Client: How does a binder grip a surface where exposed aromatic rings sit among acidic, basic and amide side chains? My target is a TNase-like domain-containing protein from Pedobacter sp. Leaf41, and my binder is a 67-residue minibinder.

Target: MISCSDSGNPKIKSSNQKGKVVAVKDGDTIEILTSTNETIIIRLAEIDCPEKKQPFGQKAKQFTSDFCFGKFVEIIGNKKDRYGRTLAFVFDEYRNNLNEILVNNGLAWQYVAHSKSEILKKLEKEARNAKLGLWIDENLTPPWQWRKIRINR

Starting binder: MLSLSDEGLKRLAREIFRYLKRKAKRESGGNLSALNPLKRIIIKIIDKIYGEEAARKVMYYYYSSYQ

Structure prediction before any mutation:
């Protein structure tokens, strides 16, 4: 399947993997069990959910759990980060994109350091304009800044 | 049989969310993810009656009901 050809947009055509979600570690991190009985930790590509102790962190985790825990998902992406997590977009069986849905519900930022996606940019703008989730309060610290504050104390 | 409008699909998704939320409170301490197998059955019925695109939209709107 081929959609918009923008390099920042996810495409569903190659390196697809499927697995059952056996753990949700936080809003942007899940663990899947593949058909070969391999366990893979997935980090949702191009977005950043609030940290567990940040406002909306538990809501983002619960949302991701409700989306996918105990269900089969399809992932697009095969790059690994320095922690060995697979960077991917996660889709349910009807091809709803979890990464996009989290952003559009105000439960994640587009992670602009790693994303040029026009789709995610638009969805975040929509969530901001509708004051959904995170955007009810204009003064929230992004997770990448939140992590720096805690690391540098 | 009539197809559902986009607004009808949104309404259906909200009713499914309310039903599952209430059931989760009775049966799993409010844990909606424990009802994911039931949610899948419901969505497959919608797929059969109204088609795949309708099922996709209902699931999309279902997740918008968290607000």
């Amino acid at each position: 399947m081929i959609s918009c050809s923008d390099s920042g947009n996810p495409k569903i055509k190659s390196s697809n993997q499927k697995g059952k979600v056996v753990a949700v570690k936080d809003g942007d991190t899940i663990e899947i069990l593949t058909s070969t009985n391999e366990t893979i930790i997935i980090r949702l590509a191009e977005i950043d959910c609030p940290e567990k102790k940040q406002p909306f962190g538990q809501k983002a985790k619960q949302f991701t759990s409700d989306f996918c825990f105990g269900k089969f998902v399809e992932i697009i992406g095969n790059k690994k980060d320095r922690y060995g997590r697979t960077l991917a977009f996660v889709f349910d069986e009807y091809r709803n994109n979890l990464n996009e849905i989290l952003v559009n519900n105000g439960l994640a930022w587009q992670y602009v350091a790693h994303s040029k996606s026009e789709i995610l940019k638009k969805l975040e703008k929509e969530a901001r304009n509708a004051k959904l989730g995170l955007w009810i309060d204009e003064n929230l610290t992004p997770p990448w800044q939140w992590r720096k504050i805690r690391i540098n104390r | 049989m009539l197809s559902l409008s986009d607004e009808g699909l949104k309404r259906l998704a909200r009713e499914i969310f309310r039903y599952l939320k209430r059931k989760a409170k009775r049966e799993s301490g409010g844990n909606l993810s424990a009802l994911n197998p039931l949610k899948r059955i419901i969505i497959k019925i919608i797929d059969k009656i109204y088609g795949e695109e309708a099922a996709r939209k209902v699931m999309y709107y279902y997740y918008s009901s968290y607000q």

Consultant: It has to cover the rings while accommodating the polar groups around them. At the start, binder helix 2 runs past target S65, D66, K71 and E93, helix 3 meets target F63, F67 and I101, and both touch target Y94. All structures and binding outcomes here are computed predictions, not laboratory measurements.

Client: What does N31D do in the first round?

Consultant: Predicted affinity is higher. Binder N31, in a loop, only grazes target Q62, whereas aspartate hydrogen-bonds to it, plausibly because a carboxylate is a stronger acceptor. Binder K44 also gains a hydrogen bond to target Y94, and binder Y63 packs against target D66. N31D joins the running best.

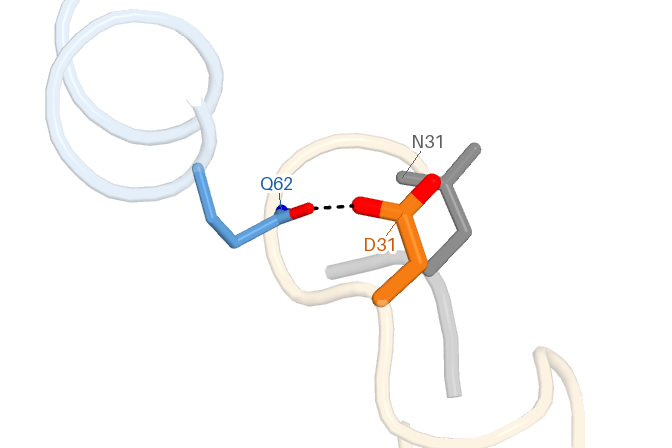
N31D beside target Q62, with the old side chain gray, the new one orange and target residues blue. Dashes in these pictures mark polar contacts in a single prediction; the text goes by what most predictions agree on, which may be fewer bonds.

Client: And S33Q, in helix 2?

Consultant: It is predicted to bind worse. Serine rests against target S65; glutamine does too, and also reaches target F69. The extra contact doesn't explain the decline, and serine stays.

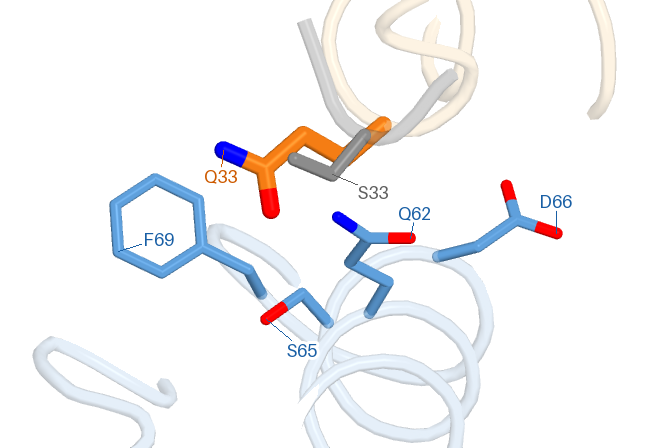
S33Q with target Q62, S65, D66 and F69.

Client: What about R40V?

Consultant: That is expected to enhance affinity. The helix 2 arginine forms a salt bridge with target E93, while valine packs against target K71. Binder K44 loses its bonds to target E93 and Y94, and binder Y63 leaves target D66. Exposed salt bridges may be worth little here, and removing a positive charge near K71 may help. V40 is carried forward.

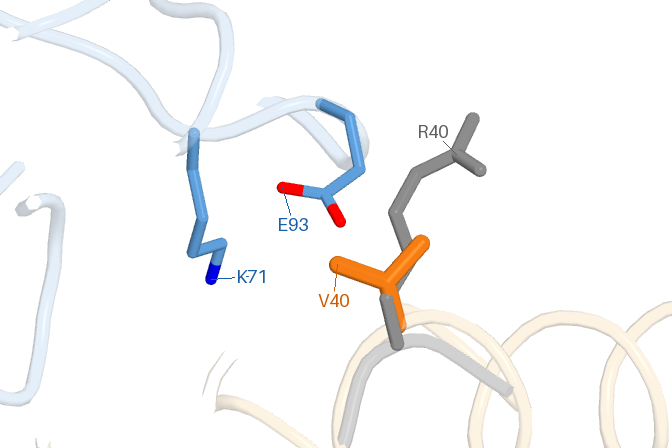
R40V with target K71 and E93.

Client: How does I43A+E52R+Q67N fare?

Consultant: It is predicted to bind more tightly. Binder A43 still packs on target Y94 and adds a hydrogen bond to it from its own backbone, perhaps because a smaller side chain lets the ring approach. R52, in helix 3, keeps glutamate's Y94 contact and bonds to the target E93 backbone. Terminal N67 keeps glutamine's contact with target L132 and bonds to target N105. Binder K39 no longer sits close to the like charge of target K71, and binder Y63 leaves target I101. No single mutation can take the credit, and all enter the running best.

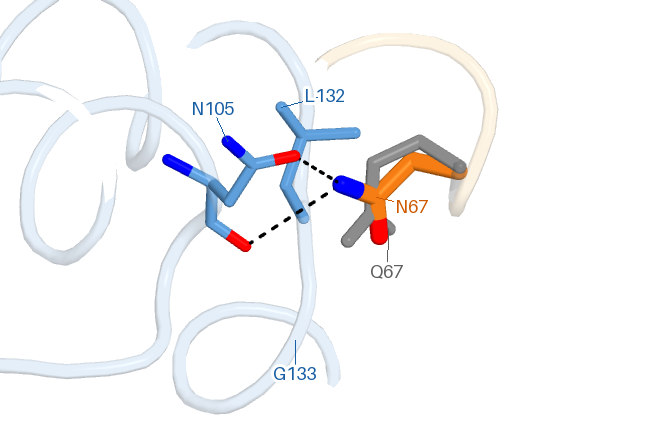
Q67N with target N105, L132 and G133.

Client: Next, K44Y+Y63Q+N67V?

Consultant: Predicted affinity is far lower, and there is no reliable bound arrangement to inspect. In the running best, binder K44 just brushes target Y94, while binder Y63 lies on target F63 and F67 and hydrogen-bonds to K71 and the F67 backbone. Glutamine lacks that ring, and valine cannot make N67's side-chain bond to target N105. Either loss could matter; the set is dropped.

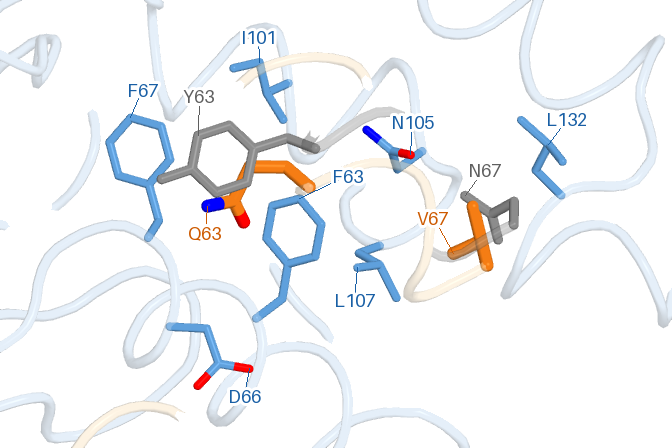
Y63Q and N67V with target F63, D66, F67, I101, N105, L107 and L132.

Client: And L32R+R56I+Y63F?

Consultant: It is predicted to bind far worse, with its placement uncertain. Binder L32 hardly meets target D66, but R56 packs on target Y94 and bonds through its backbone to target N96. Isoleucine changes both reach and charge there, and phenylalanine removes Y63's hydrogen-bonding hydroxyl. The causes cannot be separated, and none of these is kept.

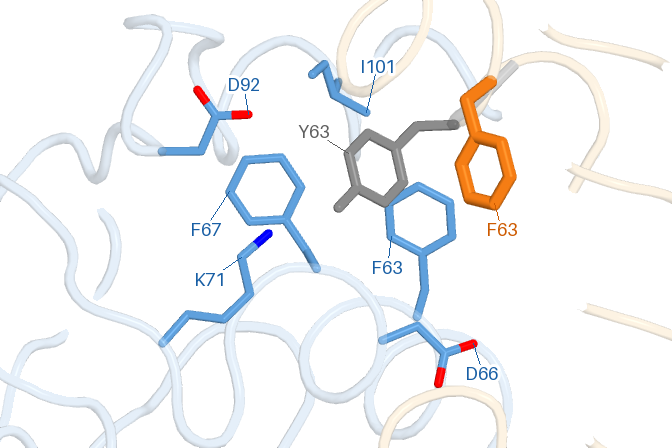
Y63F laid onto the earlier design's pose, with target F63, D66, F67, K71, D92 and I101.

Client: What happens with R52V?

Consultant: It is predicted to be tolerated, with little change. Valine loses arginine's bond to the target E93 backbone but still packs on Y94, and binder Y63 regains target I101. That bond appears dispensable, though the running best retains R52.

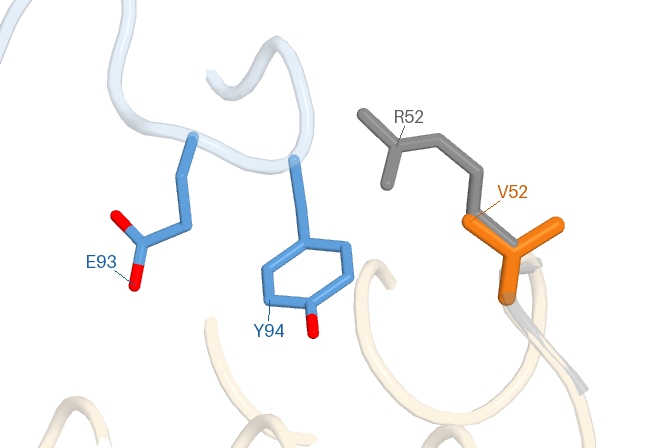
R52V with target E93 and Y94.

Client: K10R, in helix 1?

Consultant: Predicted affinity is essentially unchanged. Neither side chain makes lasting contact with the target, and the charge is conserved. K10 stays.

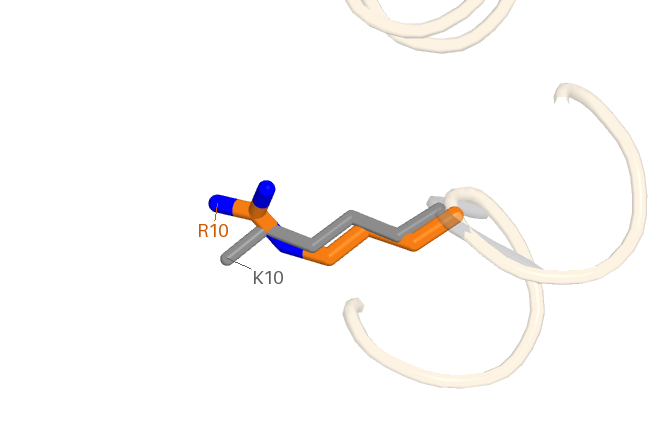
K10R, with no target residue close enough to be drawn.

Client: How about K39N?

Consultant: It is predicted to bind about as well. In helix 2, lysine's hydrogen bond to the target D66 backbone gives way to asparagine's bond to target K71, and binder Y63 picks up target I101. One polar contact seems to substitute for another, and K39 is retained.

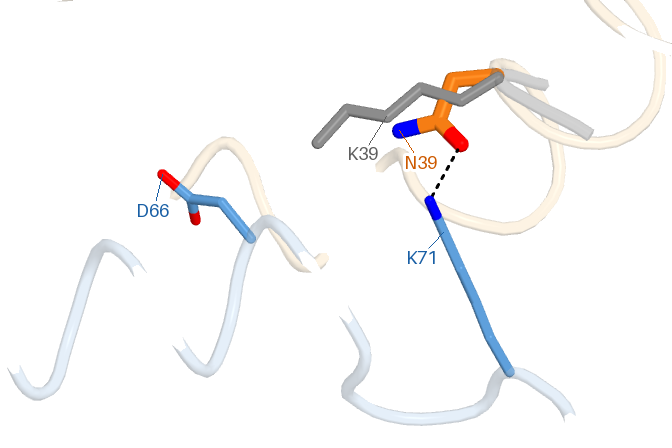
K39N with target D66 and K71.

Client: And Y60F?

Consultant: Predicted affinity holds about level. The helix 3 tyrosine packs on target N96 and I101 and hydrogen-bonds to N104; phenylalanine keeps only the I101 contact. The ring apparently suffices without the hydroxyl, but Y60 stays.

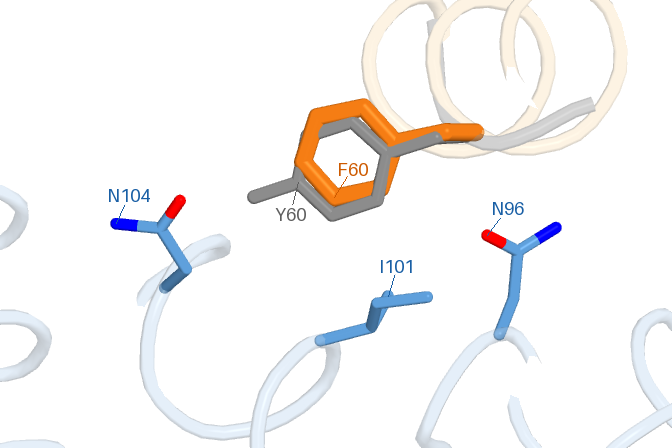
Y60F with target N96, I101 and N104.

Client: What does L32M do?

Consultant: It is predicted to be neutral. Leucine and methionine both only skim target D66, so this hydrophobic exchange alters little at the interface. It is not adopted.

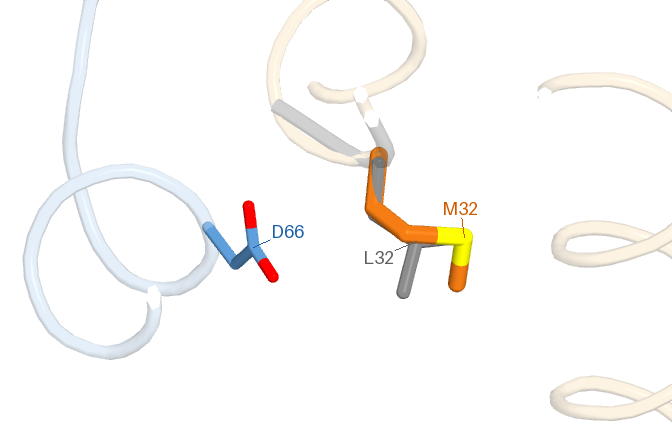
L32M beside target D66.

Client: What about R56E?

Consultant: This is predicted to be severely damaging, and no dependable complex emerges. Arginine lies along target Y94, with its backbone bonded to target N96. Glutamate is shorter and brings negative charge toward a loop containing target D92 and E93. Losing a long, positive side chain could explain both this and the round containing R56I, though only this round isolates the position. R56 stays.

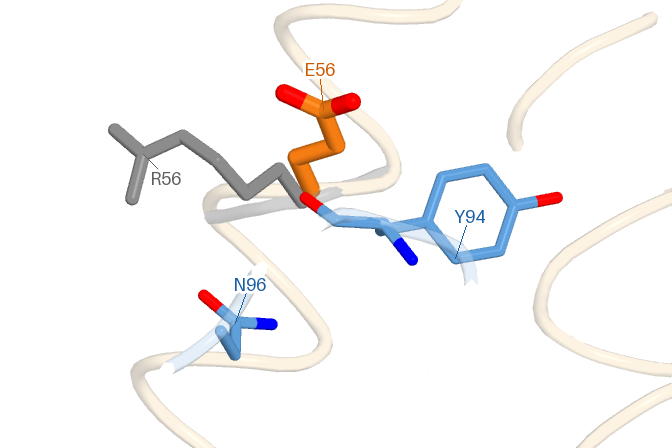
R56E laid onto the earlier design's pose, with target Y94 and N96.

Client: And V40L+M59Q+S64N?

Consultant: It is expected to reduce affinity greatly. Binder L40 packs on target K71, as valine does. In helix 3, M59's glancing contact with target D92 and N96 becomes Q59 packing on Y94, and S64's faint touch on target N105 becomes a hydrogen bond from N64. Binder Y63 also bonds to the target D66 backbone. These contacts don't account for the decline, and the running best stands.

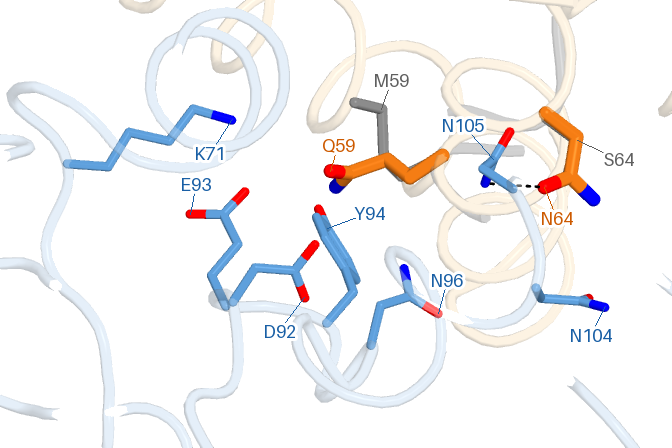
M59Q and S64N with target K71, D92, E93, Y94, N96, N104 and N105.

Client: How does A43M+A55E+N67H fare?

Consultant: It is predicted to bind much more weakly, with no trustworthy placement. Both binder alanines sit against target Y94, so larger residues may crowd the ring, and glutamate adds charge near the acidic loop. Histidine may also disturb N67's fit with target N105 and L132. The cause is unresolved, and the set is discarded.

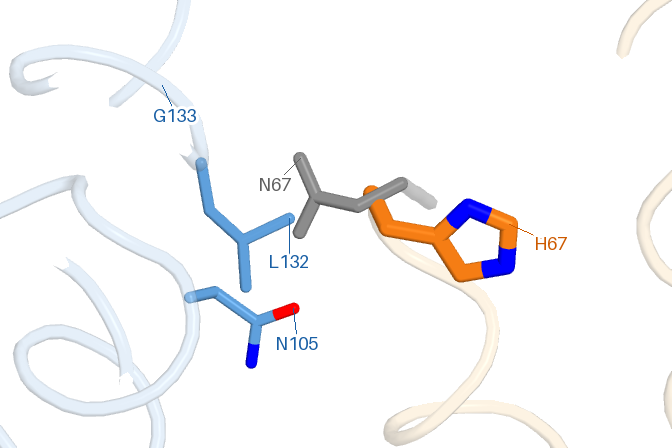
N67H with target N105, L132 and G133.

Client: What about N36H?

Consultant: Predicted affinity falls sharply. The helix 2 asparagine bonds to the target backbone at S65 and F69 and packs on K71. Histidine keeps the F69 and K71 contacts but trades S65 for D66, which it also packs against. Binder V40 and Y63 both lose their contacts with target K71, suggesting that the bulkier ring disrupts a fit suited to a compact amide. N36 stays.

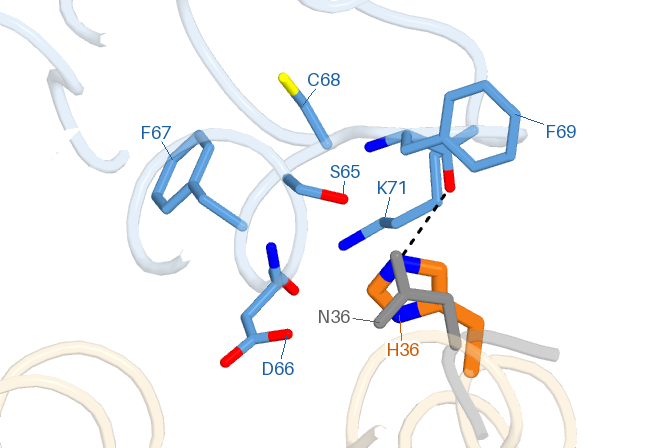
N36H with target S65, D66, F67, C68, F69 and K71.

Client: And A43G?

Consultant: It is predicted to bind more weakly. Glycine keeps the backbone bond to target Y94 but loses alanine's packing, although binder M59 now touches the ring. The methyl group probably matters, and glycine may also loosen helix 2. A43 is retained.

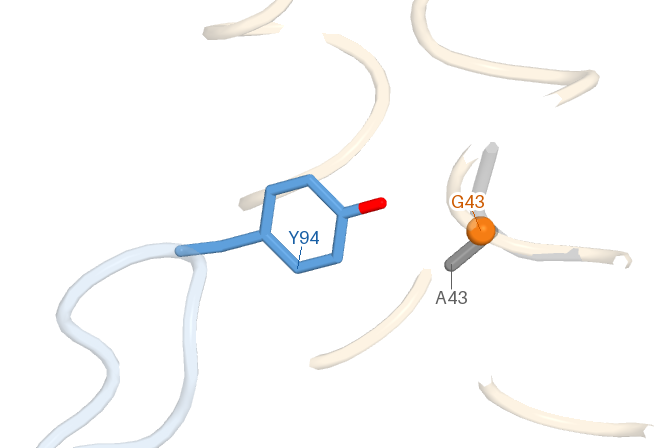
A43G beside target Y94.

Client: Which design comes out best overall?

Consultant: The one carrying N31D+R40V+I43A+E52R+Q67N. It is predicted to bind far better than the start, and its modelled interface is confident.

Final binder: MLSLSDEGLKRLAREIFRYLKRKAKRESGGDLSALNPLKVIIAKIIDKIYGREAARKVMYYYYSSYN

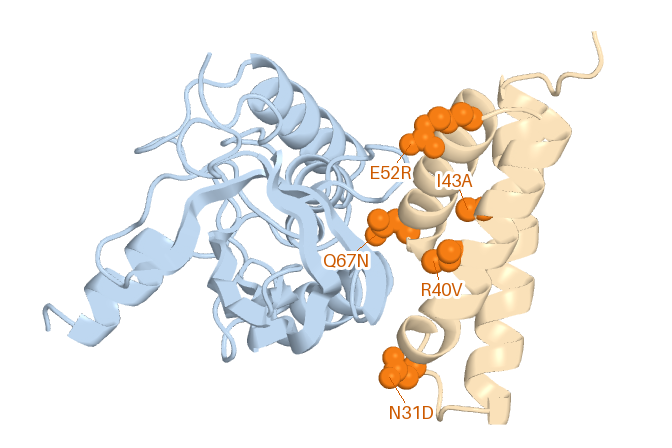
The final complex, with the target pale blue, the binder pale orange and side chains that differ from the start as orange spheres.

Client: So what does this target want from a binder?

Consultant: The predictions favor surrounding target Y94 with a small alanine at binder 43 and a long, positive arginine at 56. Along target Q62 to K71, they favor aspartate at binder 31, serine at 33, asparagine at 36 to bond the target backbone, and valine at 40. A ring at binder 60 covers target I101, with or without a hydroxyl. Binder A55, Y63 and N67 are sensible to keep, though they change only in groups, and Y66, against target F63 and D66, is untested. Binder positions 10, 32, 39 and 52 tolerate the replacements tried.

The predictions argue against glutamate at binder 56, histidine at 36, glutamine at 33 and glycine at 43. Added contacts alone do not guarantee higher predicted affinity here, and salt bridges to target E93 appear expendable.